# Nanobody contacts on a bacterial FeS cluster biogenesis protein

A glutamate on the target's N-terminal helix sits among tyrosines and a serine from the starting nanobody's CDR1 and CDR2, while CDR3 lies across neighbouring strands and loops. The target is a bacterial FeS cluster biogenesis domain-containing protein, possibly a single domain of it.

Target sequence: MSIEEVEKQIQVINTYLSKCLWMDFEFIRMDGGDIVIAGRIDTSYDEFAINIEFGTPFYISSLLSWHLDDSKLFIKLIVGEEKQKIDDEYQIEKGNYIFTINAEGFGTAPIVIASKNIKVEIVNQNPF

Starting nanobody (VHH): EVQLVESGGGVVQPGRSLRLSCAASGFTFSDHYMHWVRQAPGKGLEWIGNIYYSGYTNYNPSLKSLVTISRDDSTNTLYLQMNSLRAEDTAIYYCAREDFSLLGFDLLEMLGSWGKGTLVTVSS

The predicted pose of the binder on its target:
């Protein structure tokens, strides 16, 4: 997956979530070797509003569930010299992208995912 | 040493356009996300927008119709095009480099390296 395609997915995710008043995120599953995290308006809803799939994942350190912090950016791609430092520190294989995710109330426990692909599916275009 | 030098500021009449430049050195420019931020007299910092490697941009919604950010990786230069300038656009305009933080998700807090700014005064 090209860096251009990854950056587009990041832009779509952050743009969508910047318009959300609240969202409850959870780690759903590993499915065929992929990691899926998803957001729903709250835990009483059966239907997810947004699904984020990390294809060909290499590394995950994550909470099992968390709340959207609507005052800050949701997801970042780690780039440049800092990516190299994290690759070395975490022993991440070449060809993986490194994502960090913001979790409200857990400012000292970063969510980190390394994978070769990322794909967003927005199920509810206008949740608010 | 990371250096960011803004230029192109000055006095401009309302309704005119202005293009600011930011010359980058001391790092691999093509490996970093770059931002523009401004500060009007007596006001706080206002994020204008950023640009990714591939040229995708994000803008402050209140400024989206007025600005365009671009980059030239062959000359290590970041640009801000501003159109239909108004008196309220009078500010110091800063170029900034996004720096890594696993825990930093605030748009301004992610900016670890800043230029000294260039003053734009919109006055008739």
């Amino acid at each position: 997956m090209s860096i251009e395609e990854v950056e587009k997915q990041i832009q779509v995710i952050n743009t969508y979530l910047s318009k959300c008043l609240w969202m409850d995120f959870e780690f759903i599953r590993m499915d065929g070797g992929d990691i899926v995290i998803a957001g729903r308006i709250d835990t009483s809803y059966d239907e997810f509003a947004i699904n984020i799939e990390f294809g060909t994942p290499f590394y995950i350190s994550s909470l099992l569930s968390w709340h959207l912090d609507d005052s800050k950016l949701f997801i970042k791609l780690i780039v440049g010299e800092e990516k190299q430092k994290i690759d070395d520190e975490y022993q991440i294989e070449k060809g993986n992208y490194i994502f960090t995710i913001n979790a409200e109330g857990f400012g000292t426990a970063p969510i980190v995912i390394a994978s070769k692909n990322i794909k967003v599916e927005i199920v509810n275009q206008n949740p608010f | 040493e990371v250096q960011l030098v803004e230029s192109g500021g000055g006095v401009v009449q309302p309704g005119r356009s202005l293009r600011l430049s930011c010359a980058a050195s001391g790092f691999t420019f093509s490996d970093h996300y770059m931002h523009w931020v401004r500060q009007a007299p007596g006001k706080g910092l206002e994020w204008i927008g950023n640009i990714y490697y591939s040229g995708y941009t994000n803008y402050n919604p209140s400024l989206k119709s007025l600005v365009t950010i671009s980059r030239d990786d062959s000359t290590n230069t970041l640009y801000l095009q501003m159109n239909s300038l108004r008196a309220e656009d009078t500010a110091i305009y800063y170029c900034a480099r996004e720096d890594f933080s696993l825990l930093g998700f605030d748009l301004l807090e992610m900016l670890g390296s800043w230029g000294k700014g260039t003053l734009v005064t919109v006055s008739s």

All structures and outcomes here are computed rather than measured, with each effect judged by comparing predicted interfaces. Numbering runs sequentially along each chain and follows no antibody scheme. Edits are always to the binder, and each step starts from the current lead, the best design so far.

## CDR2 and the N-terminal helix

Step 1 combines Y52H and D106E. Tyr52 rests against target Glu7 and Gln11, while Asp106 grazes target Lys72. Predicted affinity is far lower, and the start remains the current lead. The variant has no reliable pose, so contacts cannot explain the drop.

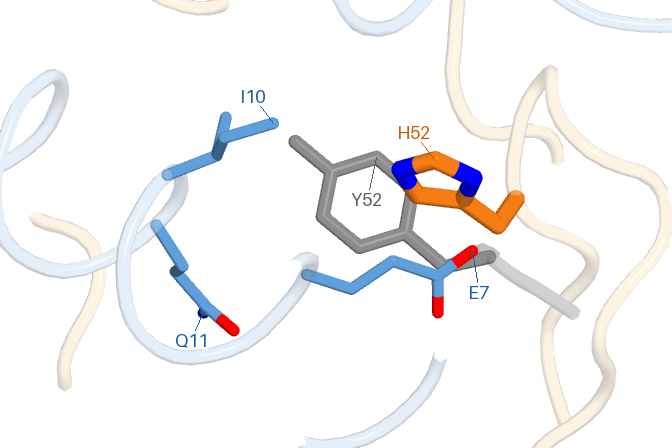
Y52H beside target Glu7, Ile10 and Gln11, with the old side chain gray, the new one orange and target residues blue. Dashes in these pictures mark polar contacts in a single prediction; the discussion ignores those that don't recur across predictions.

Step 2 is Y56I, replacing a tyrosine that lies along target Glu4, Glu7, Lys8 and Gln11. The variant ranks far higher and becomes the current lead. Ile56 keeps target Glu7 and Lys8, binder Asn58 gains a hydrogen bond to target Gln11, and binder Asp31 and Asp106 meet target Gly80 and Lys72, respectively. A smaller aliphatic side chain may let the binder seat more closely.

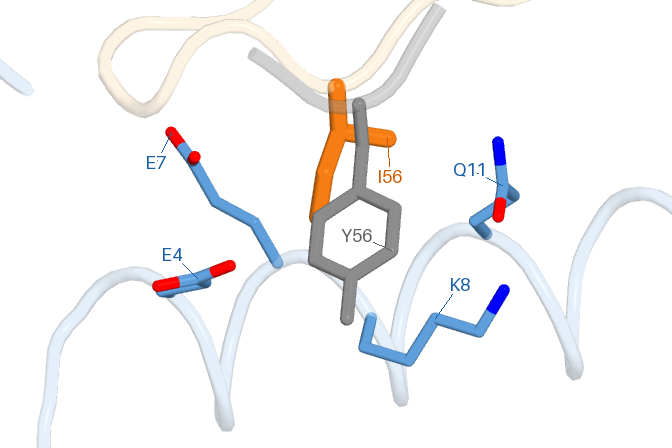
Y56I with target Glu4, Glu7, Lys8 and Gln11.

Step 3 pairs S54R with S101N. Ser54 touches target Glu4 and hydrogen bonds to target Glu7 through both hydroxyl and backbone; the Ser101 backbone bonds to target Lys76. The pair ranks far lower and is dropped. No dependable pose emerges. Arginine may be too large for the serine's niche despite the nearby acids, though its effect is not isolated.

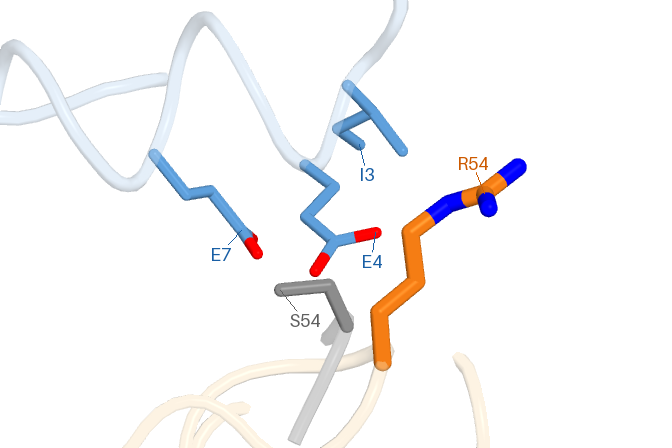
S54R laid onto the earlier design's pose, with target Ile3, Glu4 and Glu7.

## CDR3 near the target's Leu73 and Ile78

Step 4 makes F100S and L107Y. Phe100 contacts target Ile78, Glu82 and Ile86, and Leu107 leans on target Leu73. Predicted affinity is higher, and both edits carry forward. Ser100 now touches target Lys76, while Tyr107 keeps target Leu73. Binder Arg97 gains a salt bridge to target Glu81, the binder's Leu102 backbone bonds to target Thr100, and binder His32 replaces Asp31 against target Gly80. Removing the ring at 100 may let CDR3 settle, but either edit could be responsible.

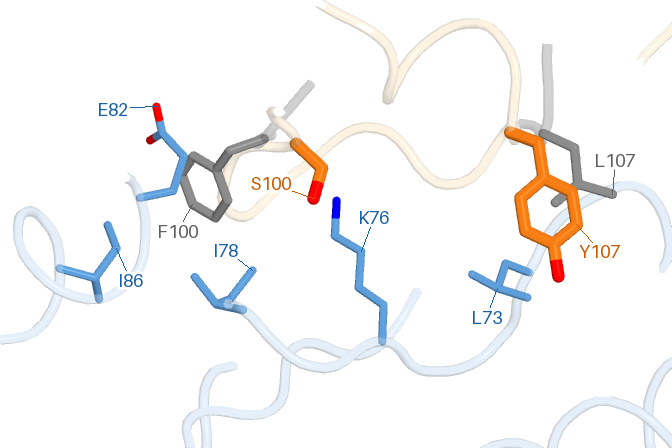
F100S and L107Y with target Leu73, Lys76, Ile78, Glu82 and Ile86.

## Around the target's Glu7

In step 5, Y52H comes with S54T. Tyr52 sits against target Glu7, and Ser54 bonds to that glutamate while touching target Glu4. This ranks far below the current lead, which stands. The binder cannot be placed with confidence. Histidine's smaller ring or threonine's extra methyl might disturb the fit around the glutamate.

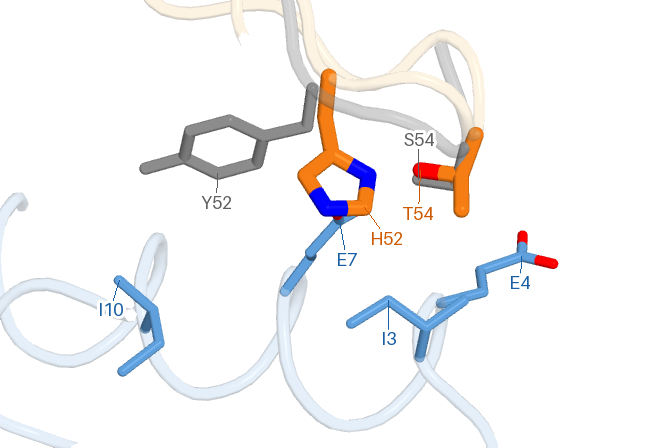
Y52H and S54T laid onto the earlier design's pose, with target Ile3, Glu4, Glu7 and Ile10.

Step 6 tries H32K and Y52N, where His32 meets target Gly80 and Tyr52 meets target Glu7. Predicted affinity is far lower, and neither edit is kept. The pose is again uncertain. All three variants lacking Tyr52 behave this way, suggesting that its ring matters, although each carries a second edit.

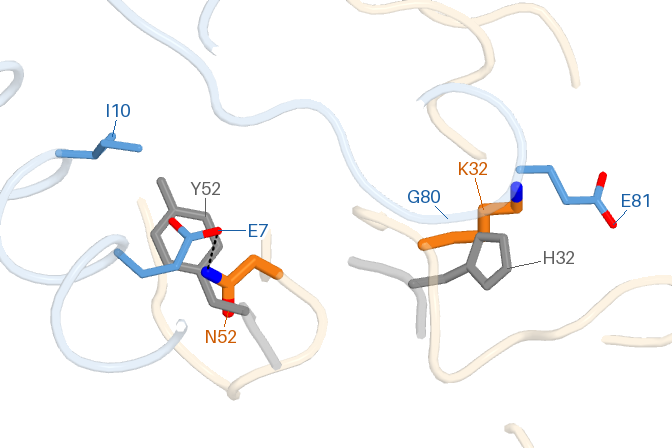
H32K and Y52N with target Glu7, Ile10, Gly80 and Glu81.

Step 7 is I56L. In the current lead, Ile56 touches target Glu7, Lys8 and Gln11. The ranking is essentially unchanged, so isoleucine stays. Leu56 retains target Glu7 and Gln11, and binder Ser100 loses target Lys76. The position seems to accept either branching pattern in a side chain of this size.

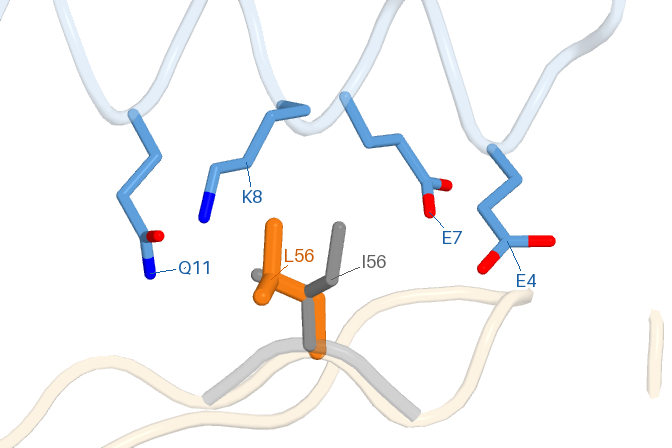
I56L with target Glu4, Glu7, Lys8 and Gln11.

## CDR1 and CDR3 across the strands and loops

Step 8 joins E98D with L103K. Glu98 only brushes target Leu77, whereas Leu103 rests on target Pro110 and bonds through its backbone to target Lys76. The design ranks far lower and is set aside. In a shifted pose, Asp98 forms a salt bridge with target Lys76, but Lys103 finds no stable partner and binder Tyr33 leaves target Glu7 and Val79. A charged side chain may be a poor match for the nonpolar proline.

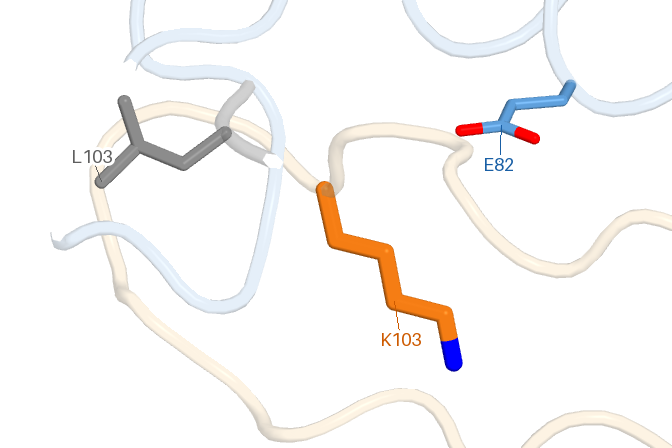
L103K near target Glu82, with the old binder laid onto the new pose.

Step 9 introduces Y33K and Y53M. Tyr33 lies against target Glu7 and Val79 and hydrogen bonds to the glutamate. Tyr53 covers target Ile3 and Val79, its backbone bonding to the same glutamate. Predicted affinity falls far below that of the current lead. Met53 preserves its predecessor's contacts, while Lys33 trades Tyr33's for a bond to the backbone of target Leu77. That makes position 33 the likelier cause.

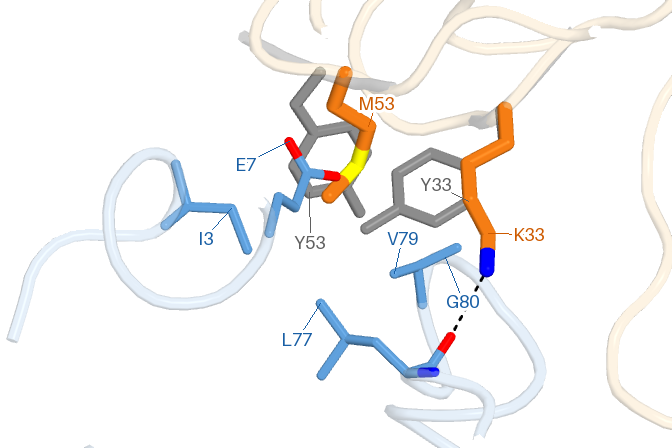
Y53M and Y33K with target Ile3, Glu7, Leu77, Val79 and Gly80.

Step 10 applies L102P and F105N. Leu102 nestles among target Ile78, Ile86, Tyr90, Pro110 and Val112, with a backbone bond to target Thr100. Phe105 contacts target Lys72, Leu73, Lys76, Thr100, Ile101 and Asn102, and pairs backbones with that leucine. The result ranks far lower and is not kept. Pro102 reaches only target Ile86, and Asn105 makes just glancing contacts. Lost hydrophobic burial is a likely reason, and proline also lacks a backbone NH to donate.

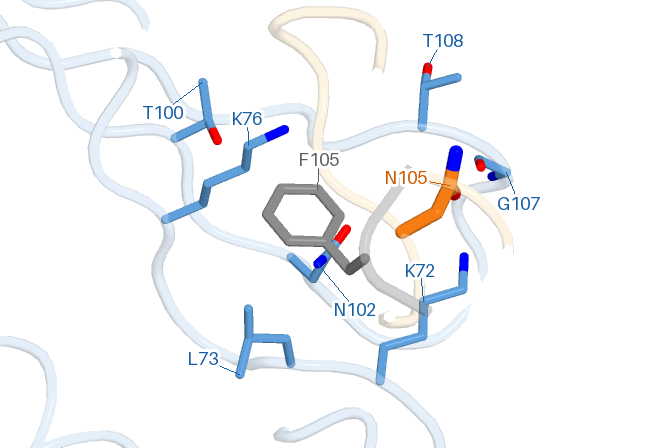
F105N with target Lys72, Leu73, Lys76, Thr100 and Asn102.

Step 11 makes Y33I alone, replacing the tyrosine that bridges target Glu7 and Val79. Predicted affinity is lower, so tyrosine stays. Ile33 keeps the valine but loses the glutamate, and the binder's His32 contact and Arg97 salt bridge disappear. Together with the lysine variant, this suggests that the position favors a ring tipped with a hydrogen bond donor.

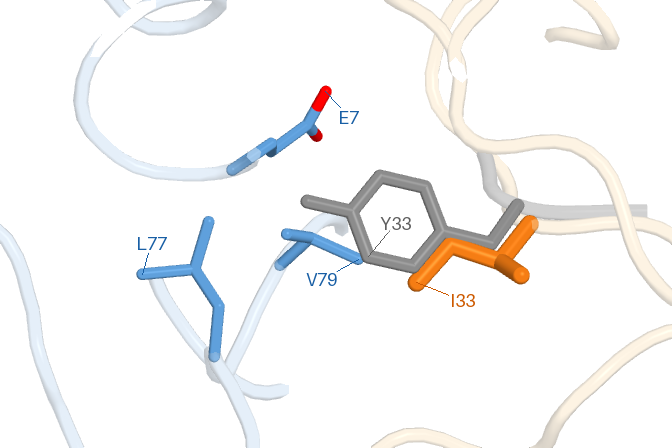
Y33I with target Glu7, Leu77 and Val79.

Step 12 combines D99T and Y107R. Asp99 hardly reaches target Glu82, and Tyr107 lies on target Leu73. The variant ranks far lower, leaving the current lead in place. Thr99 gains a backbone bond to target Lys76, but Arg107 merely skims target Ser71, and the binder moves, taking its Tyr33 off target Glu7 and Val79. Losing nonpolar cover on the leucine may contribute.

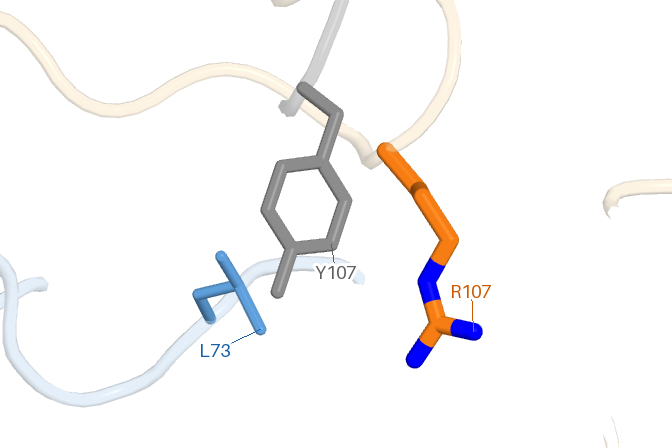
Y107R with target Leu73.

Step 13 brings L102G and M110P. Leu102 occupies the hydrophobic patch around target Ile78, and binder Met110 touches target Leu73. Predicted affinity is far lower, and both edits are dropped. The pose changes, with Gly102 only grazing target Glu82 and Ala109 and the binder's new proline meeting target Lys72. Glycine probably leaves the patch unfilled, and either edit could reshape the loop.

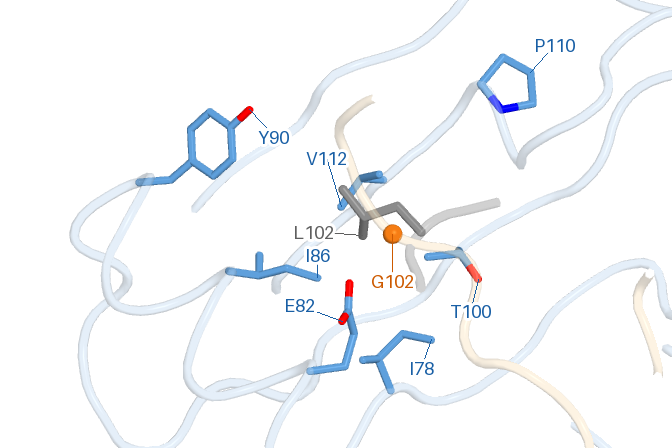
L102G with target Ile78, Ile86, Tyr90, Pro110 and Val112.

Step 14 tests F105I with E109Q. Phe105 spans the target segments around Leu73 and Thr100, while binder Glu109 has marginal contact with target Lys72. This ranks lower and is not carried forward. In an altered pose, Ile105 touches target Ser18, Ser71, Lys72 and Leu73 and pairs backbones with target Ser71; Gln109 has no lasting contact. Isoleucine is hydrophobic but may lack the reach to join both segments.

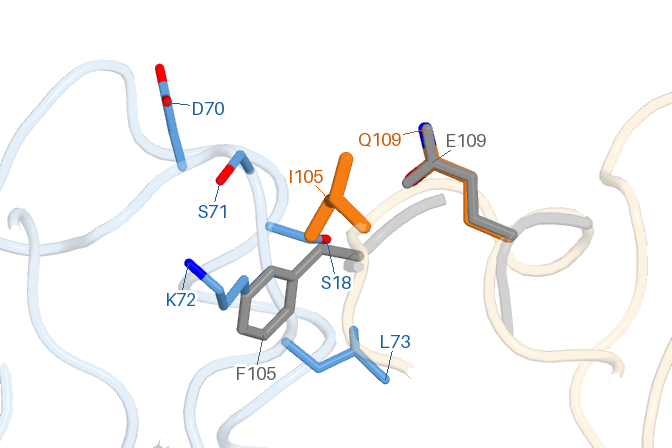
F105I and E109Q with target Ser18, Ser71, Lys72 and Leu73, the old binder laid onto the new pose.

Step 15 is L103F, at the leucine that touches target Pro110 and bonds by its backbone to target Lys76. Predicted affinity stays about level, and the current lead keeps leucine. Phe103 preserves both interactions and adds target Thr108, while binder Arg97 loses its salt bridge. There appears to be room for a larger nonpolar group, without net benefit.

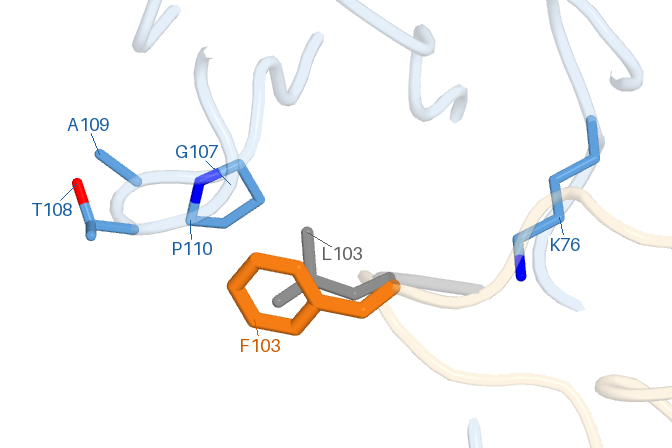
L103F with target Lys76, Thr108 and Pro110.

Step 16 couples S100W with L103Q. Ser100 touches target Lys76, and Leu103 engages target Lys76 and Pro110. The pair ranks lower and is discarded. Trp100 spreads over target Lys76, Ile78, Glu82 and Thr100, but Gln103 makes only faint contact, and the binder loses its Arg97 salt bridge and Leu102 backbone bond. Bulk at 100, polarity at 103 or both may outweigh the added packing.

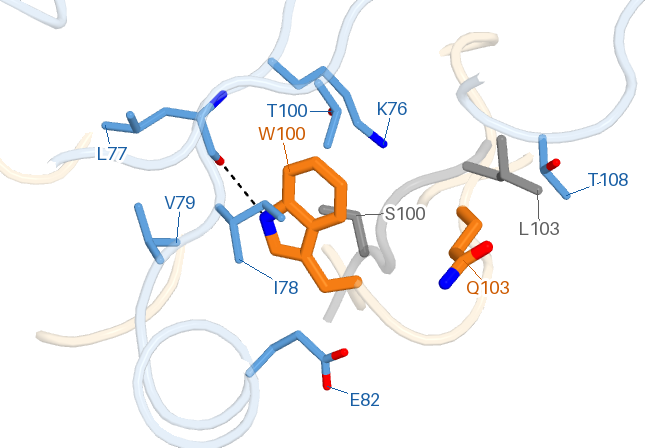
S100W and L103Q with target Lys76, Ile78, Glu82, Thr100 and Thr108.

## The target's Ile3 and Lys76

Step 17 makes Y53W and G104S. Tyr53 covers target Ile3 and Val79 with a backbone bond to target Glu7, and the backbone of binder Gly104 bonds to target Lys76. Predicted affinity is higher, making this the current lead. Trp53 keeps target Ile3 and bonds to target Glu7 through its side chain, while Ser104 retains the backbone bond. Binder Ser100 moves from target Lys76 to Ile78, Glu82 and the Val79 backbone, and binder Ser101 and Leu102 lose target Lys76 and Ile86, respectively. The indole may help by offering both a nonpolar face and an NH donor, though neither edit is tested alone.

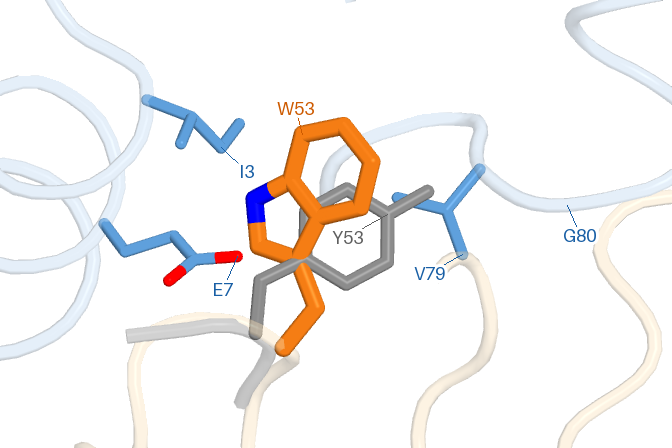
Y53W with target Ile3, Glu7, Val79 and Gly80.

## The whole interface

The best design overall is that of step 17, carrying Y53W, Y56I, F100S, G104S and L107Y. It ranks far higher than the start, and its interface is predicted with confidence.

Final sequence: EVQLVESGGGVVQPGRSLRLSCAASGFTFSDHYMHWVRQAPGKGLEWIGNIYWSGITNYNPSLKSLVTISRDDSTNTLYLQMNSLRAEDTAIYYCAREDSSLLSFDYLEMLGSWGKGTLVTVSS

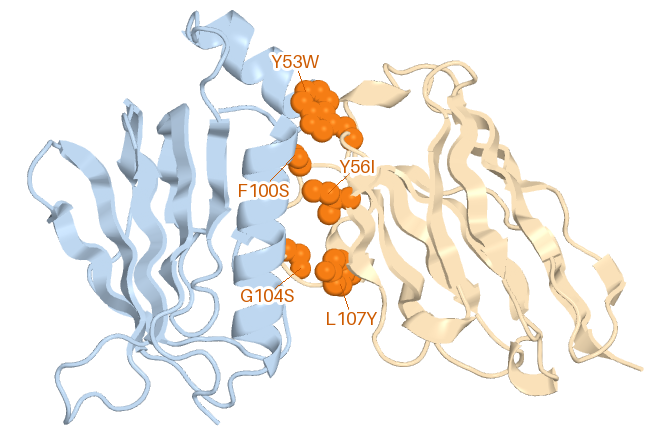
The final complex, with the target pale blue, the binder pale orange and side chains that differ from the start as orange spheres.

At the helix, the predictions favor surrounding target Glu7 with aromatic rings and neutral hydrogen bond donors: binder Tyr33, Tyr52, Trp53 and Ser54. Beside them, binder position 56 does best with isoleucine or leucine. Single edits support the preferences at 33 and 56, while the others rest on paired edits.

In CDR3, they favor Phe105 between target Leu73 and Thr100, leucine or phenylalanine at 103 against target Pro110, and Tyr107 and Met110 over target Leu73. Serine fits at binder positions 100 and 104. Leucine is favored at 102, although its final modelled contact is a backbone bond to target Lys76.

Changes to avoid are those that accompany lower predicted affinity: replacing binder Tyr33, Tyr52 or Phe105, enlarging Ser54, putting lysine or glutamine at 103 or arginine at 107, and placing glycine or proline at 102 or proline at 110.